# A nanobody against a copepod carbohydrate sulfotransferase

## The target and its site

Our target is a carbohydrate sulfotransferase from Tigriopus californicus, possibly just one domain of it, and our binder is a 125-residue nanobody.

Target sequence: MLDLSRRAEELPENAFKMIFVRHPLKRLVSAYVEKFVKTQEKNFIQPLKEFIRNQNAETLEINFPIFIKFVIHEMQRYRLSYGTHHWIPYTSLCQICQTRLDFIGHLETLNEDAELLIELFPKLKKFIPTKRNNISDQTLHNTALHNDPNQTQNYFSQLDNKTRQDLLLIYKLDCSIFGYDCNEFW

Starting nanobody: QVQLVESGGGLVQTGGSLRLSCAASGRLTRSAIIGWFRQAPGKEREFVSSIIWGSGDTFYANSVKGRFTISRDNAKNTVYLQMNSLKAEDTAVYYCAASYTYGASLNNPEEYHYWGQGTQVTVSS

Numbering runs sequentially along each chain, with no antibody scheme. The site spans the target's Cys97 to Phe121 and Cys175 to Tyr180, mixing helix, strand and loop. It offers hydrophobic side chains such as Ile104, Leu116, Leu120 and Ile177, alongside charged ones such as Arg100, Asp113 and Glu119.

Every structure and every change in binding here is computed, not measured. Each trial mutates the best nanobody so far, which we call the baseline.

## CDR2 and its neighbouring loops

We begin with S31Y/S55F, and in its presence predicted binding is diminished. In CDR1, Tyr31 gains a hydrogen bond to the backbone of the target's Ile104 but gives up serine's contact with Phe178. In CDR2, Phe55 still touches the target's Gly179 but has no hydroxyl to bond with the Ser176 backbone. The binder's Asp57 loses its bond to Ser176 too. The rings may be too bulky here, though we cannot separate their effects.

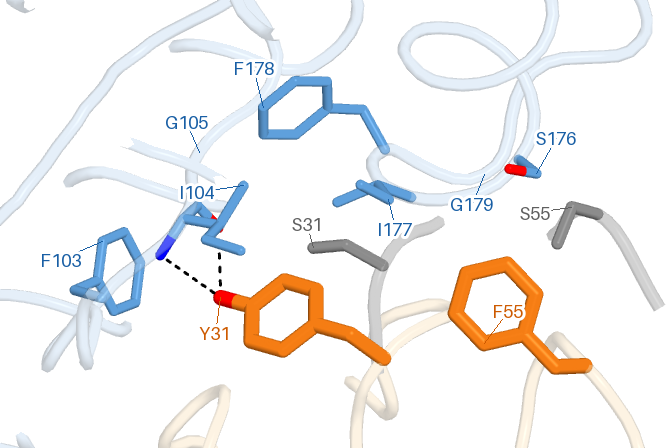
S31Y/S55F near the target's Ile104, Ser176 and Gly179, with old side chains in gray, new ones in orange and target residues in blue. Throughout, dashed lines are the polar contacts of just the one model drawn; the description keeps to bonds found in a majority of the models.

Carrying G54Y/D57L, the binder forms a weaker modelled interaction than the baseline. Both positions lie in CDR2. Tyr54 rests against the target's Gly179, which glycine only grazed, but Leu57 cannot make aspartate's hydrogen bond to the target's Ser176. Losing that polar partner plausibly contributes. We keep the starting design.

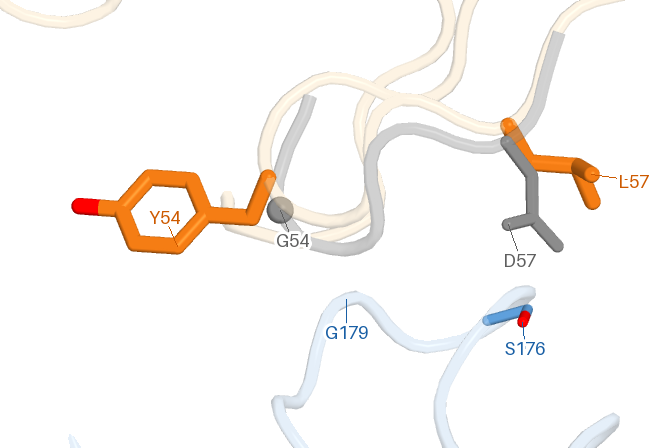
G54Y/D57L beside the target's Ser176 and Gly179.

Predicted affinity for the D57S/G103R variant goes up. Ser57 keeps the hydrogen bond to the target's Ser176, so that bond needs no charge. In CDR3, Arg103 lies against the target's Arg100, adding contact but bringing like charges together, and the binder's Glu111 loses its salt bridge to that arginine. These contacts do not readily explain the gain. The pair becomes our baseline.

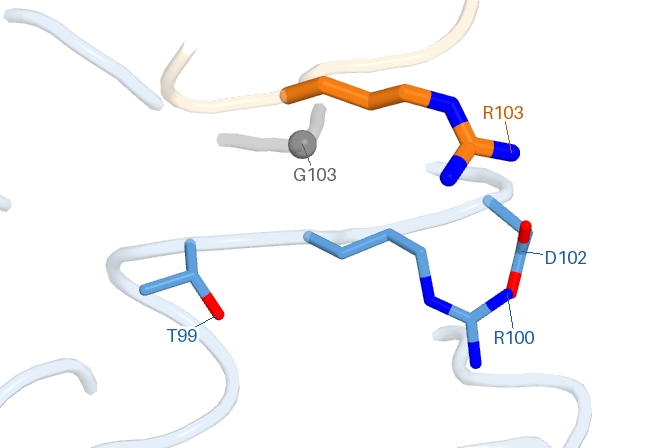
G103R near the target's Thr99, Arg100 and Asp102.

With R30A/I52L, predicted binding goes down sharply, and the model cannot place the binder reliably. Arg30 in CDR1 had lain across the target's His106, Gly179 and Tyr180, a span alanine cannot cover. Ile52 in CDR2 had only brushed the target. Losing the long arginine is a plausible cause, but leucine could also disturb its loop.

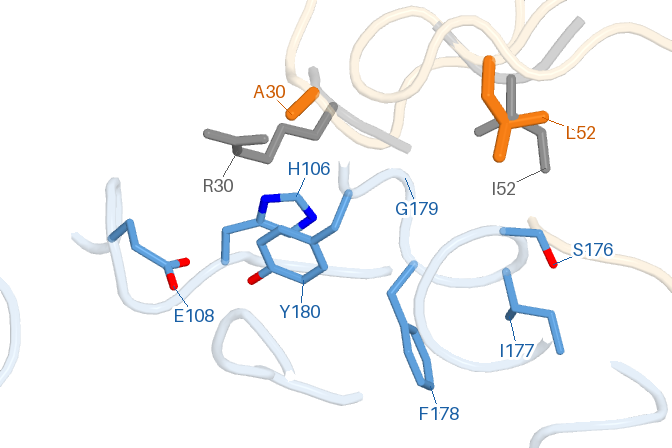
R30A/I52L near the target's His106, Ile177, Gly179 and Tyr180.

## Along CDR3

Next comes L106G/E111D, a predicted improvement on the baseline. Neither position holds a steady contact with the target before or after, although the binder's Tyr102 now reaches the target's Thr99. The effect is presumably indirect, perhaps through the way CDR3 folds. We carry both mutations forward.

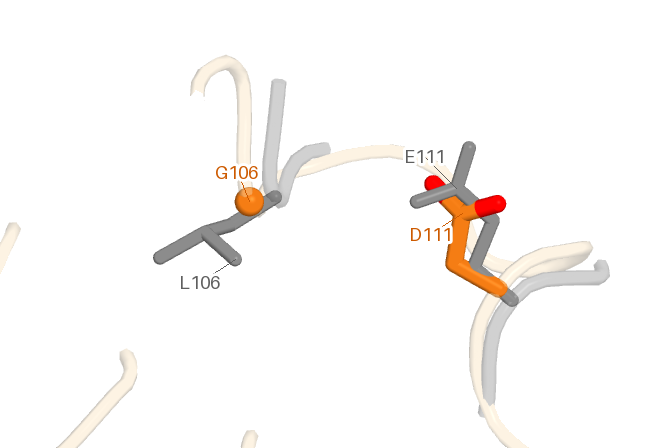
L106G/E111D, with no target residue close enough to be drawn.

In the presence of S105G, predicted binding is enhanced. Neither serine nor glycine steadily touches the target, but contacts shift around them. The binder's Asp111 forms a salt bridge with the target's Arg100, His113 meets Leu120, and Tyr114 hydrogen-bonds to Glu119. Meanwhile, the binder's Arg103 loses some contacts and Gln1 loses a hydrogen bond. Glycine permits backbone angles that other residues resist, which may let the loop settle. This is the new baseline.

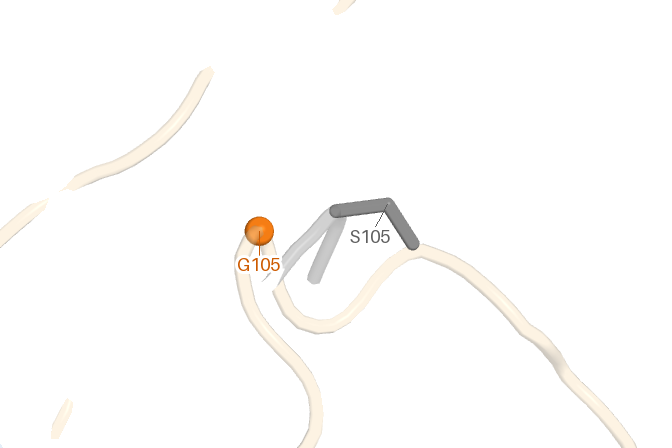
S105G, with no target residue near enough to appear.

Carrying Y102F, the binder roughly matches the baseline in predicted binding. Removing the hydroxyl removes a hydrogen bond to the backbone of the target's Gln98. But the ring keeps its contacts with the target's Thr99 and Ile177 and adds Arg100 and Ile104, while the main-chain bond to Leu101 survives. The hydroxyl therefore looks dispensable. With no gain, tyrosine stays.

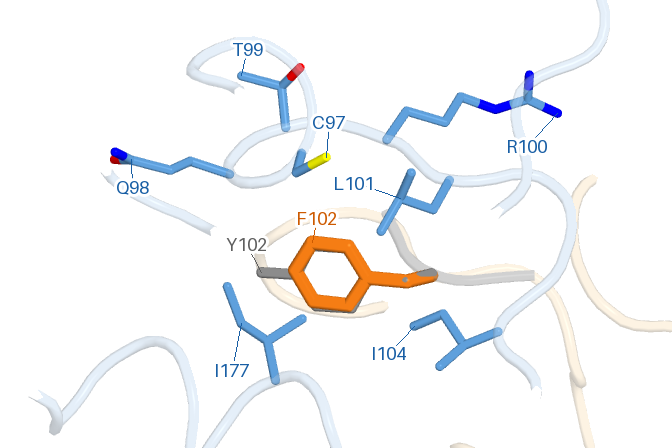
Y102F among the target's Gln98, Thr99, Leu101, Ile104 and Ile177.

Predicted affinity for R103K/Y114W falls steeply. Lys103 keeps the positive charge but only skims the target's Leu101 and Asp102. Trp114 still touches the target's Leu120 but loses tyrosine's bond to Glu119. The binder's Gln1, Thr101 and Tyr102 lose hydrogen bonds as well, suggesting a wider disturbance that we cannot assign to either mutation.

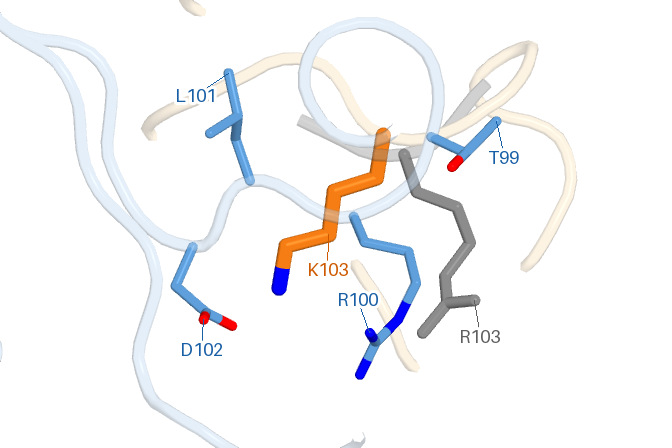
R103K near the target's Arg100, Leu101 and Asp102.

## The Ser176 patch and the CDR3 tyrosines

With S55R/S57R, modelled binding drops far below the baseline. Arg57 still hydrogen-bonds to the target's Ser176. Arg55, however, gives up serine's bond to that residue's backbone and lies against Gly179 and Tyr180. Two long, positive side chains may crowd a patch that serines fit closely. Notice that phenylalanine at 55 lost the same bond.

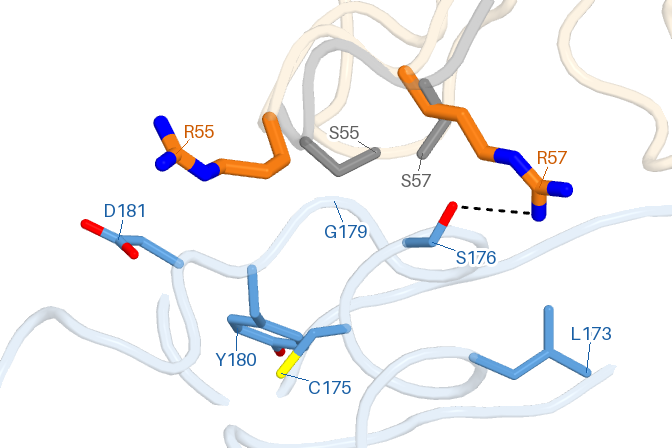
S55R/S57R near the target's Ser176, Gly179 and Tyr180.

Now Y100F/Y102I, a large predicted regression from the baseline. Phe100 retains tyrosine's contacts with the target's Leu116 and Leu120. Ile102 finds the target's Ile104, Ile177 and Phe178, but loses Thr99 and the bonds to Gln98 and Leu101. Backbone bonds from the binder's Thr101 and Ala104 also go. Suspicion falls on position 102, though this pair cannot settle it.

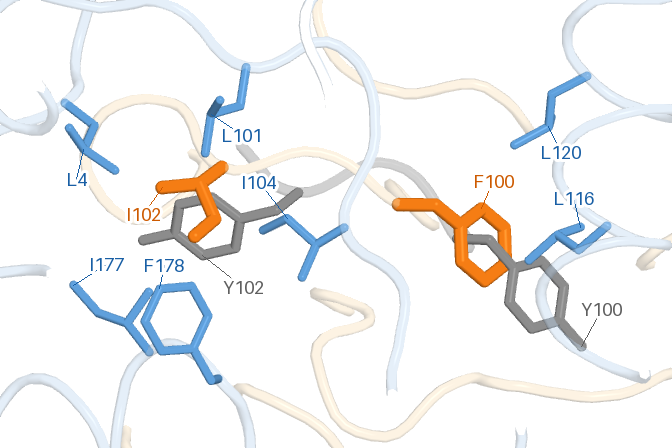
Y100F/Y102I among the target's Leu101, Ile104, Leu116, Leu120 and Ile177.

In the presence of Y100G/Y102R, predicted binding is greatly diminished. Gly100 has no side chain to cover the target's Leu116 and Leu120, and Arg102 makes only glancing contact with the target's Leu101 and Ile104. Both rings are gone, and a charge now faces a largely hydrophobic surface, so either change could be costly.

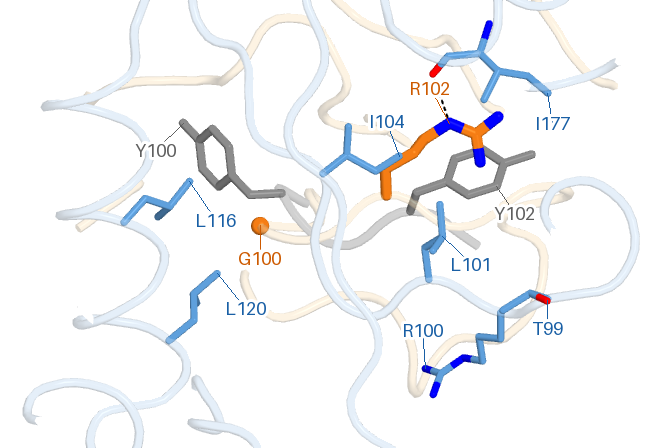
Y100G/Y102R near the target's Leu101, Ile104, Leu116 and Leu120.

Carrying Y100I alone, the binder forms a much weaker predicted interaction. Isoleucine keeps the target's Leu120 and picks up Phe103 and Phe121, but loses Leu116. Hydrogen bonds from the binder's Arg27, Thr101 and Tyr102 disappear, although Arg103 gains a salt bridge to the target's Asp102. Hydrophobicity alone seems insufficient: a short, branched side chain probably seats the loop differently from a ring.

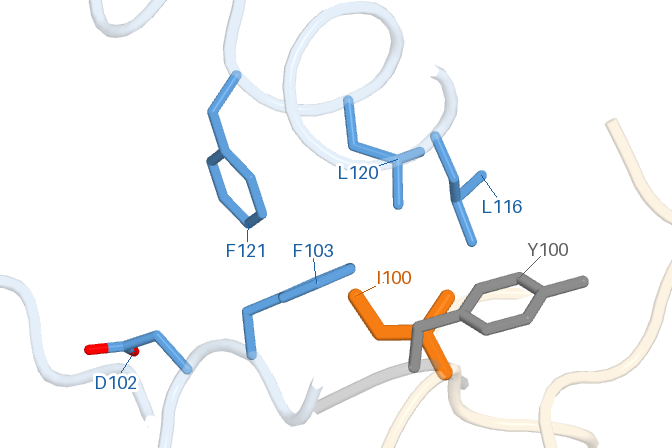
Y100I among the target's Phe103, Leu116, Leu120 and Phe121.

Predicted affinity for Y114R stays about the same. At the end of CDR3, tyrosine had bonded to the target's Glu119 and leaned on Leu120. Arginine makes no lasting contact, even with that glutamate nearby. Those contacts apparently matter little, so the lost Glu119 bond is unlikely to explain R103K/Y114W by itself. The baseline keeps Tyr114.

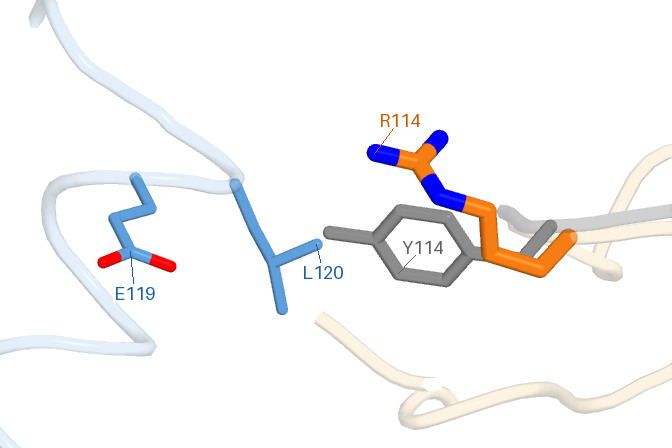
Y114R beside the target's Glu119 and Leu120.

## Around Gly179, Ile177 and Ile104

With G54N, predicted binding goes down sharply. Asparagine adds a hydrogen bond to the backbone of the target's Gly179. Elsewhere, though, the binder's Arg27 loses its bond to Thr109, and Tyr102 loses Gln98 and Thr99. A side chain at this close approach may shift the whole binder or strain CDR2, which would also fit the earlier tyrosine variant.

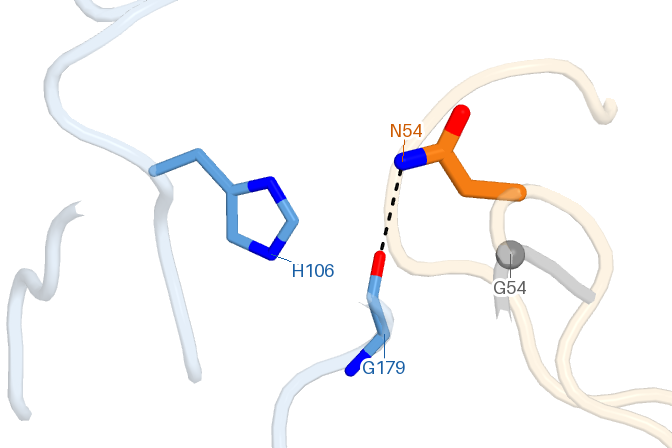
G54N near the target's His106 and Gly179.

Then Y102H, a large regression in predicted binding. Histidine only brushes the target's Arg100 and Ile177, losing tyrosine's bonds to Gln98 and Leu101 and its contact with Thr99. Since phenylalanine is tolerated, we can infer that this ring is too small or too polar.

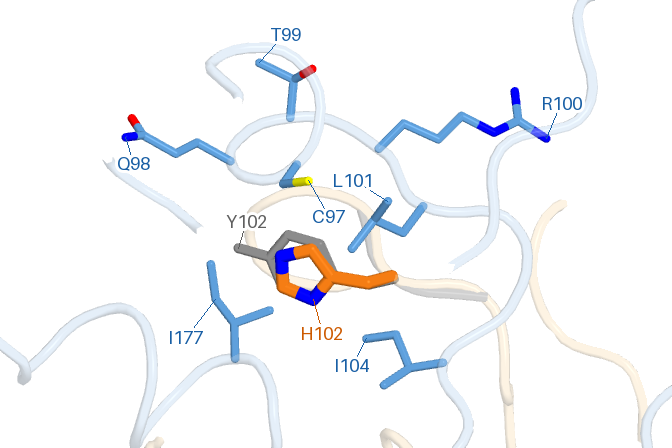
Y102H among the target's Gln98, Thr99, Arg100, Leu101 and Ile177.

In the presence of Y102I alone, modelled binding is much diminished. Isoleucine keeps the main-chain bond to the target's Leu101 and touches Ile104 and Ile177, but misses Gln98 and Thr99. The binder's Thr101 and Ala104 again lose their bonds to the target's backbone. A broad ring may hold this stretch in register. This mutation could account for the Y100F/Y102I result, leaving Y100F unresolved.

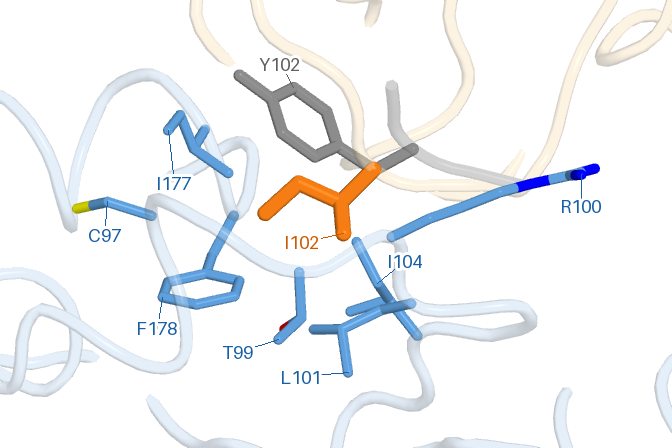
Y102I among the target's Thr99, Leu101, Ile104 and Ile177.

Carrying S31V/T101Y, the binder is predicted to interact far more weakly, and no trustworthy arrangement emerges. Ser31 had nestled against the target's Ile104 and Phe178, and Thr101 had bonded to the backbone of the target's Asp102. Valine adds branching and tyrosine adds bulk, so crowding is plausible, but we cannot say at which position.

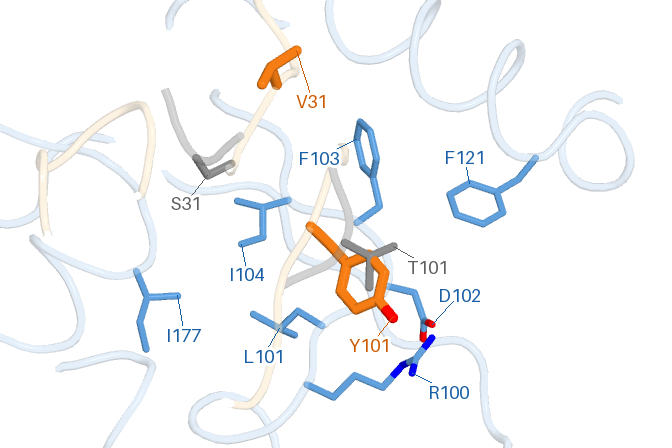
S31V/T101Y laid onto the earlier design's pose, near the target's Asp102, Phe103 and Ile104.

## The whole interface

The best design carries D57S/G103R/S105G/L106G/E111D. It is predicted to bind far better than the start, with a confidently modelled interface.

Final nanobody: QVQLVESGGGLVQTGGSLRLSCAASGRLTRSAIIGWFRQAPGKEREFVSSIIWGSGSTFYANSVKGRFTISRDNAKNTVYLQMNSLKAEDTAVYYCAASYTYRAGGNNPEDYHYWGQGTQVTVSS

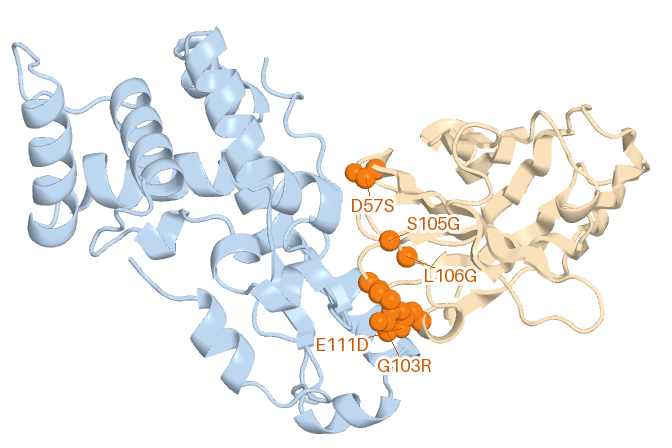
The final complex, with the target in pale blue, the binder in pale orange and the side chains that differ from the start as orange spheres.

So what does this target want? The predictions favor CDR3 lying along the target's Gln98 to Asp102, bonded to its backbone. Binder position 102 needs a six-membered aromatic ring, tyrosine or phenylalanine, and position 100 favors tyrosine over the target's Leu116 and Leu120. Position 114 is more forgiving. Glycine is favored at 105, apparently for loop shape, while Gly106 with Asp111, and Arg103 with Ser57, are supported only as pairs.

Near the target's Ser176 and Gly179, the predictions favor small residues: glycine at 54 and hydrogen-bonding serines at 55 and 57. Arg30, Ser31 and Thr101 are best retained, though none is tested alone. Avoid added bulk in CDR2, isoleucine at 100 or 102, and histidine at 102. And judge each new hydrogen bond by what the rest of the interface gives up for it.